Substitutions in a nanobody designed against a stress-response A/B barrel protein

The target was a stress-response A/B barrel domain-containing protein from Mycobacteriales.

Target sequence: MPVIHVVTFTFAPDVADEVMADLGAALDDFAPRTGAIRYYHGPDIGVRDGNAHYAVTAVFEGRNAFLDYISDPEHLRLIRDKVAPHLQSRSAVQFDVAPDGFNSPRDAAVFGSAR

Starting nanobody, numbered sequentially along the chain: EVQLVESGGGLVQPGGSLRLSCAASGRAELLLSMAWFRQAPGQEREFVAGIWVANGRTLYADSVRGRFTNSRDNSKNTLYLQMNSLRAEDTAVYYCAASHELGQNENEYRNNAAYWGQGTLVTVSS

The two are predicted to dock like this:
């Protein structure tokens, strides 16, 4: 059963833009080795006050793939070096999705790519 | 495989002070958080204080706030607990814990703890 992982980060108020850019570059480099089916990340788009600053959203084929990811030393080093020094808080959730859980009739139009 | 070794426990009078140490060894470089817990006879293990390795952010249990100070020497991978104004109810075995996860509240520190020390006894007695 596929697992969706969602995490948000709130950084210290004076965090420099270079910190989030450096995090994004590190996540881009790491993405192919995460084992995720889908791996998205980015800064908040800034249209609502009070939001977190940065998010990672990923789809894993199952709970074991997520557990391998969360315990991977490369992932732990990335968090240690790029996230934790600047972090004020985080929130995370993982939830199961049925294999046909994407019931949007527009999925092909929006993501329109072969796999 | 991280090993945690506590030291600094002992007998002290009410109002006294002790400093506990917890040395982390093995593959300790990937730890994100460390914490102190304590267990008095006949009680469940309770959270005392937690710290984020990377930036020193500390959380205290209400019962120790203002009397205990949690700190860490990152160059030595050592967690300290300075305990001041000790009371009889502080008598317990004190345990060091560590995790590859960050703790943001007492339950997270408890649930995320992956490594535990063997404990050091603190006795506050007149």
């Amino acid at each position: 059963m596929p697992v969706i992982h969602v995490v948000t980060f709130t950084f210290a108020p004076d965090v420099a833009d270079e910190v989030m850019a450096d995090l994004g570059a590190a996540l881009d480099d790491f993405a192919p080795r995460t084992g995720a089916i889908r791996y998205y990340h980015g800064p908040d788009i800034g249209v609502r006050d009070g939001n977190a600053h940065y998010a990672v959203t990923a789809v894993f084929e199952g709970r074991n793939a997520f557990l391998d990811y969360i315990s991977d030393p490369e992932h732990l080093r990335l968090i240690r070096d790029k996230v934790a020094p600047h972090l004020q808080s985080r929130s995370a959730v993982q939830f199961d999705v049925a294999p046909d859980g994407f019931n949007s009739p527009r999925d092909a139009a929006v993501f329109g790519s072969a796999r | 495989e991280v090993q945690l070794v506590e030291s600094g426990g002992g007998l002290v009078q009410p109002g006294g002070s002790l400093r506990l140490s917890c040395a982390a060894s093995g593959r300790a470089e990937l730890l994100l958080s460390m914490a102190w817990f304590r267990q008095a006879p006949g009680q469940e293990r309770e959270f005392v204080a937690g710290i984020w390795v990377a930036n020193g952010r500390t959380l205290y249990a209400d019962s120790v706030r203002g009397r205990f100070t949690n700190s860490r020497d990152n160059s030595k991978n050592t967690l300290y607990l300075q305990m001041n104004s000790l009371r009889a109810e502080d008598t317990a075995v004190y345990y060091c814990a560590a995790s590859h996860e960050l703790g943001q509240n007492e339950n997270e520190y408890r649930n995320n703890a992956a490594y535990w020390g063997q404990g050091t006894l603190v006795t506050v007695s007149s």

All structures and binding effects described here were computed rather than measured.

Versus the starting design, which served as the first baseline, the L30F variant was predicted to be the weaker binder. In the nanobody's CDR1, L30 lay against P73, L76 and R77 on a target helix, and F30 touched the same residues. The contacts did not explain the loss, although a rigid ring may have fitted this surface less well than leucine. L30 was kept.

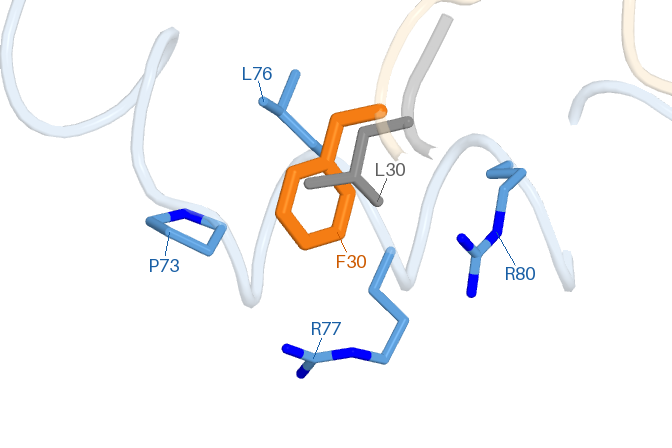
L30F beside target P73, L76, R77 and R80, with the old side chain in gray, the new one in orange and target residues in blue. Only one of the repeated predictions is pictured each time, with dashes for its possible hydrogen bonds; some don't hold up in repeat predictions, and the text doesn't count them.

The S33T+E108Q change was predicted to hurt binding. Binder position 33, in CDR1, made no stable contact as either serine or threonine. In CDR3, E108 had grazed target R90, whereas Q108 did not engage it, and the backbone hydrogen bond from binder L102 to R90 also disappeared. Neither substitution could be blamed individually, and neither was retained.

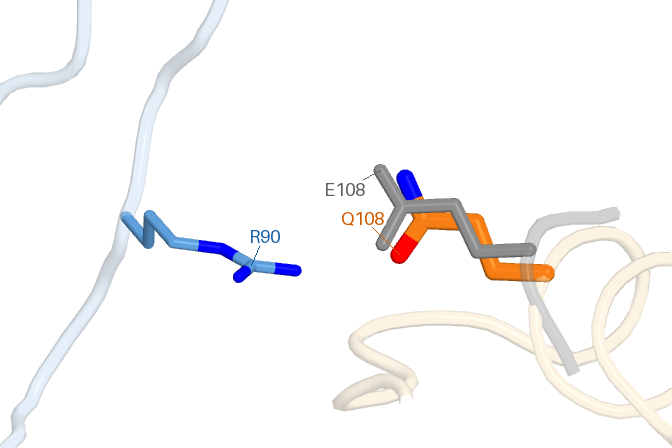
E108Q and target R90.

With E108G on the binder, predicted affinity decreased relative to the baseline. The light contact with target R90 was lost, as again was the backbone bond from binder L102. Glycine allows a backbone more freedom, so it may have unsettled CDR3 beyond the substituted position. The baseline stood.

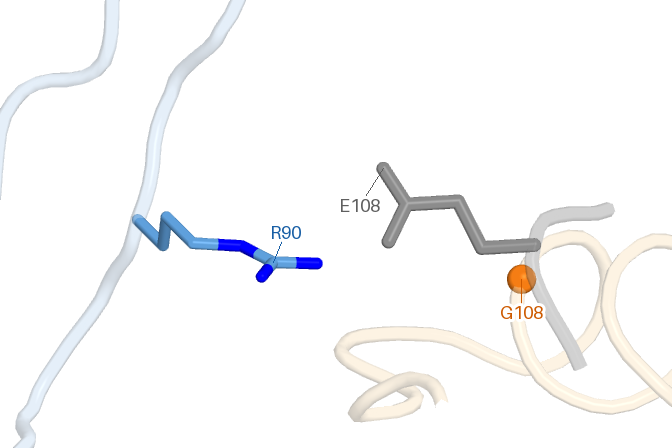
E108G and target R90.

From the model, it seemed that L102I left affinity for the target higher. L102 had contributed a backbone hydrogen bond to target R90, whereas I102 rested against both L87 and R90. Isoleucine branches closer to the backbone, which may have placed its nonpolar surface better against L87 and the hydrocarbon stem of the arginine. Although binder N55 lost its bond to the backbone of target A84, this variant became the baseline.

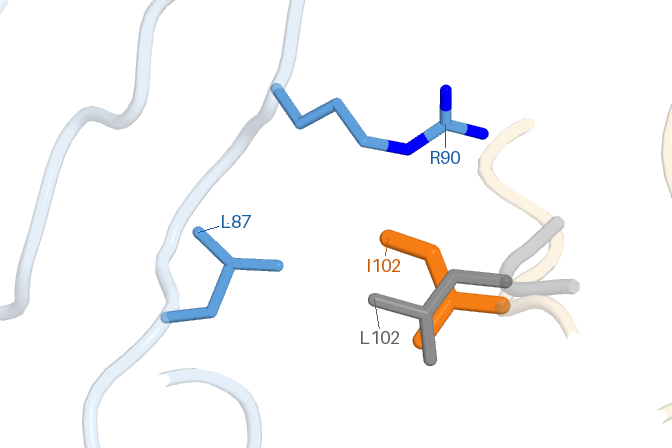
L102I with target L87 and R90.

The complex between the target and the I102T variant was predicted to be far less tight than the baseline. T102 hydrogen-bonded to target R90 through both backbone and side chain, but gave up isoleucine's packing on L87 and R90. Binder A54 also lost contact with target P85. Since threonine is branched like isoleucine but smaller and polar, nonpolar bulk appeared to matter more here than added hydrogen bonding. I102 stayed.

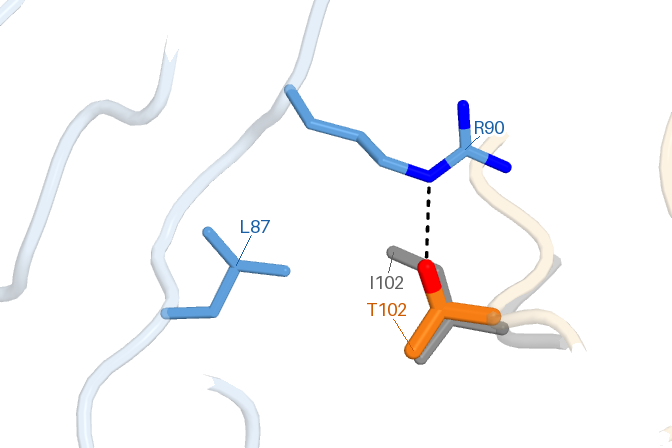
I102T with target L87 and R90.

By the model's reckoning, the W52H+Q104T variant was a much weaker binder than the baseline. In CDR2, W52 had covered target L87, while Q104 in CDR3 had lain along target R90 and hydrogen-bonded to its backbone. Both replacements were smaller and might have fallen short of these partners, but the variant could not be placed reliably on the target. It was discarded without revealing which substitution cost more.

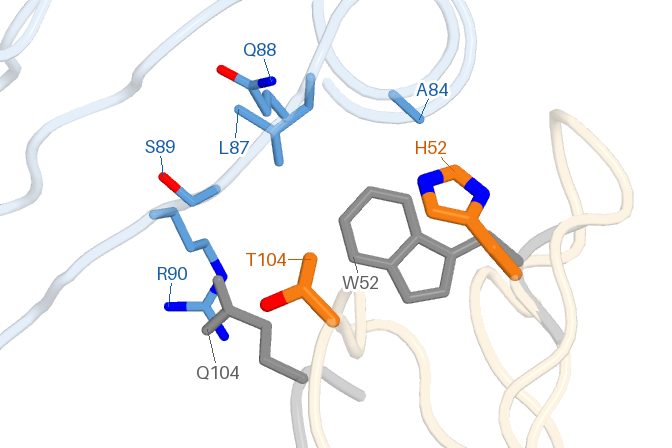
W52H+Q104T near target A84, L87, Q88, S89 and R90.

Compared with the baseline, the L30R variant was probably by far the weaker binder. No dependable binding pose emerged to replace leucine's contacts with target P73, L76 and R77. A plausible cause was the arrival of a positive charge on a partly nonpolar patch flanked by target R77 and R80. Leucine was retained.

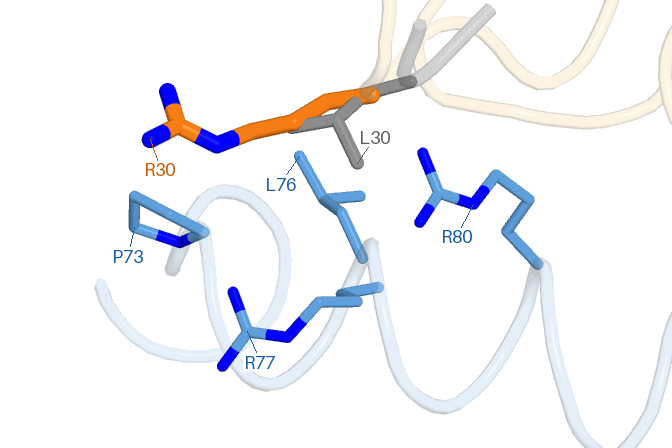
L30R near target P73, L76, R77 and R80.

The I102R change was expected to hurt binding severely, and it too left the position of the nanobody uncertain. Isoleucine had packed against target L87 and R90. Arginine would offer the former a poor partner and the latter a like charge, consistent with a site that preferred nonpolar side chains. The substitution was rejected.

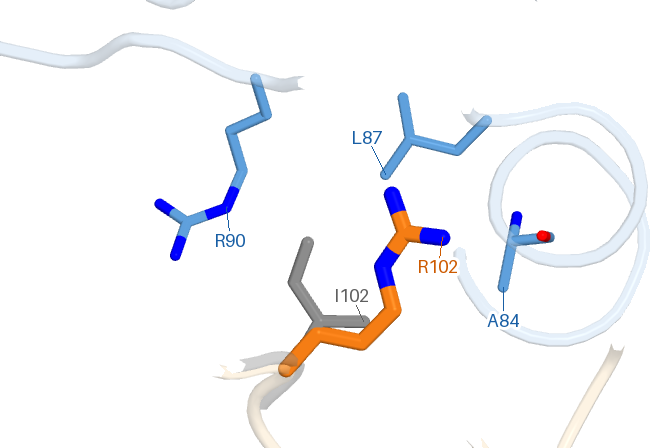
I102R laid onto the earlier design's pose, with target A84, L87 and R90.

With E108Q alone on the binder, computed affinity roughly matched the baseline. In this background E108 formed a salt bridge with target R90, and the neutral glutamine made no lasting contact, so the bridge apparently contributed little. This did not prove S33T responsible for the earlier paired result, because position 102 had since changed. E108 remained.

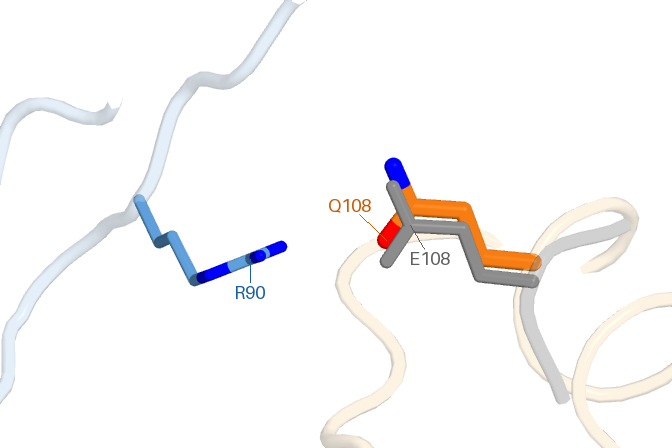
E108Q and target R90.

In the prediction, W52N left affinity for the target much lower. Tryptophan's packing on target L87 gave way to a glancing contact between asparagine and target A84. Elsewhere, binder L32, N55 and I102 gained contacts with target I79, P85 and A84, respectively, while I102 lost R90. These rearrangements did not seem to compensate for removing the broad aromatic ring, and W52 was kept.

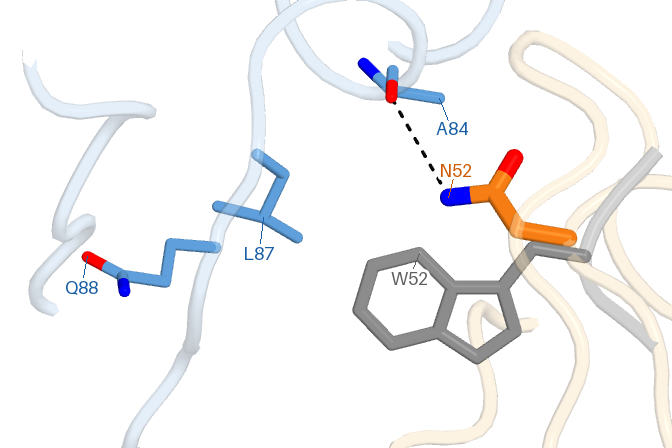
W52N with target A84, L87 and Q88.

The L30M variant was modelled as binding the target less tightly than the baseline. Methionine preserved the contacts with target L76 and R77 but lost P73, while binder Q104 gained a contact with target S89. Taken with the phenylalanine and arginine results, this suggested that the site favored leucine's compact, branched shape as well as its nonpolar character. The baseline was unchanged.

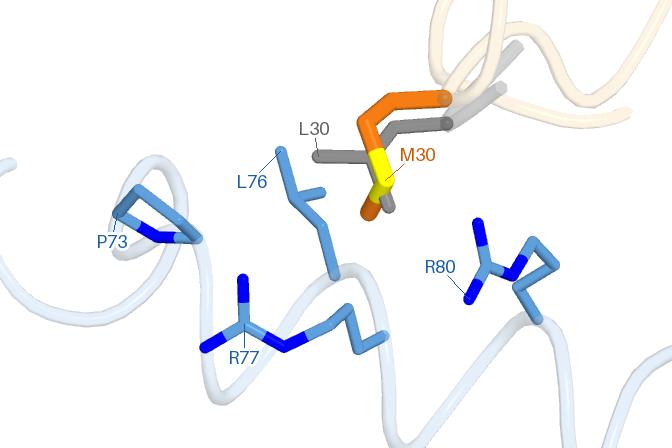
L30M with target P73, L76, R77 and R80.

According to the model, the L32D variant was a far weaker binder than the baseline. L32, in CDR1, had leaned against target R80, and with aspartate no trustworthy pose was found. An acid might look like a natural partner for arginine, but leucine probably used the nonpolar stem of R80, which a short, charged side chain would cover poorly. L32 stayed.

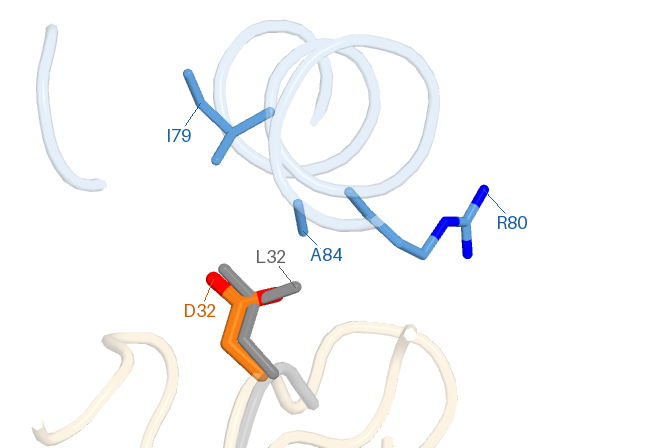
L32D near target I79, R80 and A84.

Versus the baseline, the E101D+I102F variant was predicted to be the stronger binder. E101 had only brushed target R90, whereas the shorter D101 formed a salt bridge with it. F102 gave up isoleucine's packing on R90 but spread across target I79, A84 and L87, and its backbone hydrogen-bonded to R90. The two CDR3 residues thus appeared to serve a charged group and a nonpolar patch side by side. Their contributions were not separated, and both entered the new baseline.

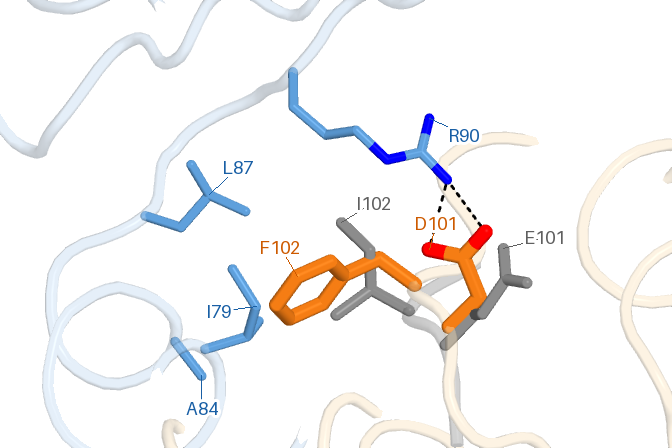
E101D+I102F with target I79, A84, L87 and R90.

The L32E change was computed to hurt binding. Glutamate still lay against target R80 and added a hydrogen bond to its backbone, but made no salt bridge, and binder E108 lost its bridge to target R90. As with aspartate, the cost of drawing a charged group out of water may have outweighed any polar gain. Leucine was again retained.

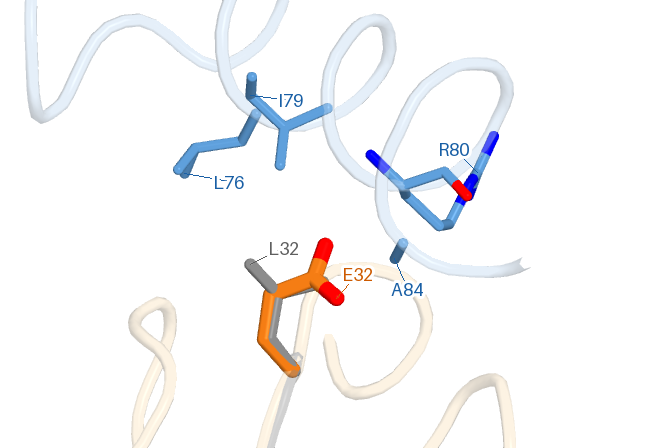
L32E with target L76, I79, R80 and A84.

With R57W on the binder, predicted affinity was about equal to the baseline. R57, in CDR2, had packed against Q88 on a target strand and hydrogen-bonded to its backbone, while tryptophan made no persistent contact. The arginine's interactions therefore seemed dispensable, but the substitution was not adopted.

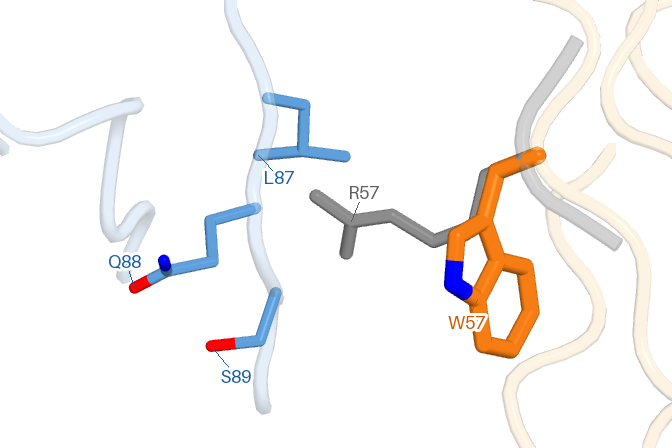
R57W near target L87, Q88 and S89.

The calculation suggested that E29N+R57Y left affinity about where it was. In CDR1, N29 kept the hydrogen bond that E29 had made to target R80, as was reasonable for a bond made through the binder's backbone. Y57, like tryptophan, did not hold on to target Q88. Binder L32 gained a contact with target I79, and E108 lost its salt bridge to R90. Neither substitution was carried forward.

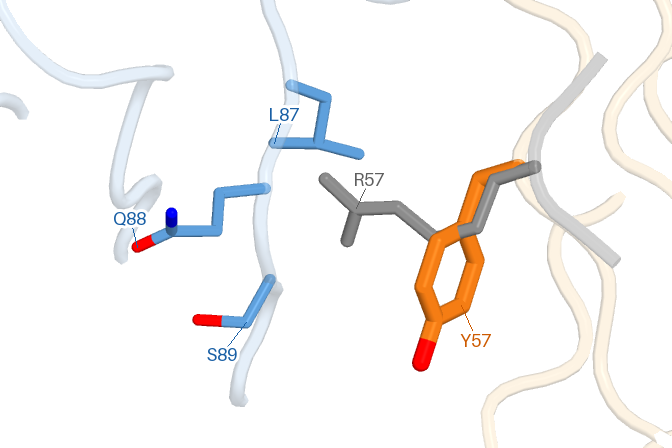
R57Y near target L87, Q88 and S89.

The complex between the target and the R57L variant was predicted to be tighter than the baseline. Leucine only skimmed target Q88, giving up arginine's packing and hydrogen bond, and the bridge from binder E108 to target R90 was lost too. The contacts did not account for the gain. Nor could removal of the positive charge explain it alone, since the aromatic replacements had also removed that charge. R57L joined the baseline.

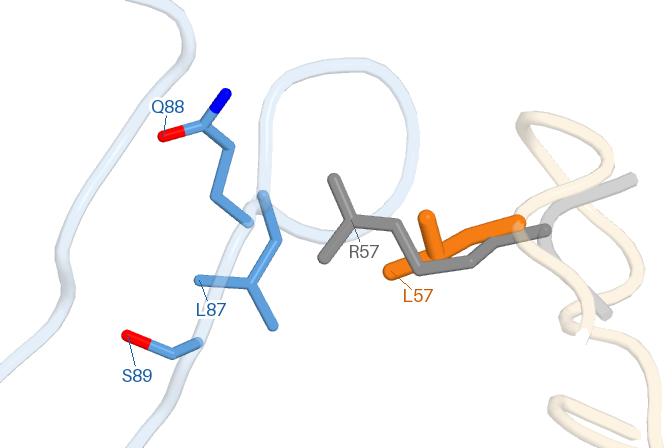
R57L near target L87, Q88 and S89.

By the model's estimate, the A113S variant was about as good a binder as the baseline. This CDR3 position made no steady contact with the target before or after, so the added hydroxyl had no evident partner there. Alanine was kept.

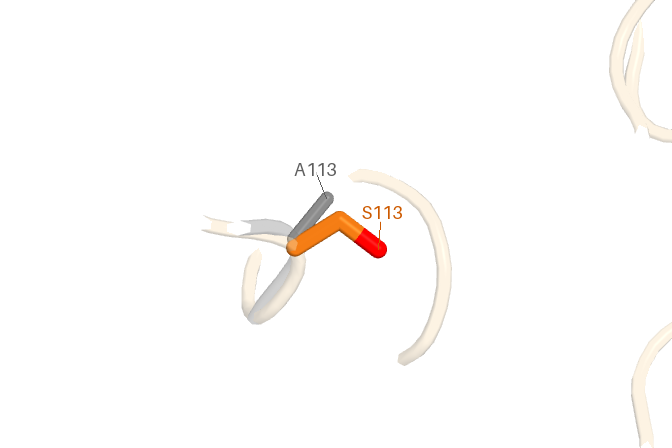
A113S, with no target residue close enough to be drawn.

The best design overall carried R57L+E101D+L102F, with position 102 having passed through isoleucine. Its modelled interface was confident, and it was predicted to bind far better than the starting nanobody.

Final sequence: EVQLVESGGGLVQPGGSLRLSCAASGRAELLLSMAWFRQAPGQEREFVAGIWVANGLTLYADSVRGRFTNSRDNSKNTLYLQMNSLRAEDTAVYYCAASHDFGQNENEYRNNAAYWGQGTLVTVSS

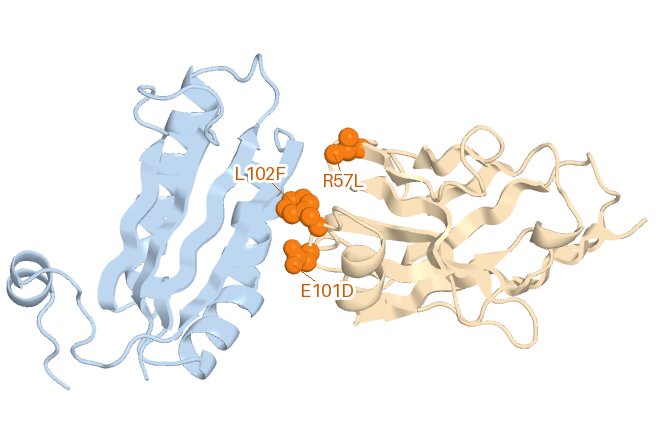
The final complex, with the target in pale blue, the binder in pale orange and side chains that differ from the start as orange spheres.

For this target, the predictions favored nonpolar side chains of the right shape across the center of the interface. Leucine was preferred at binder position 30, against target L76, R77 and R80, and at position 32, against R80. Tryptophan at 52 covered target L87 and Q88. Position 102 favored a bulky hydrophobic residue, either isoleucine or, in company with D101, phenylalanine reaching target I79, A84 and L87. Binder A54 on target A84 and P85, and H100 on target L76, extended this packing but were never varied.

Polar contacts completed the modelled interface. Binder D101 paired with target R90, Q104 bonded to the backbone of R90, N55 bonded to the backbone of target A84 and L87, and the backbone of residue 29 bonded to target R80. Leucine was favored at position 57 for reasons that remained unclear, and the salt bridge from E108 appeared optional. The predictions argued against arginine at 30 or 102, acids at 32, small polar residues at 52 or 102, and glycine at 108. Above all, they disfavored trading nonpolar packing for an extra hydrogen bond or charge.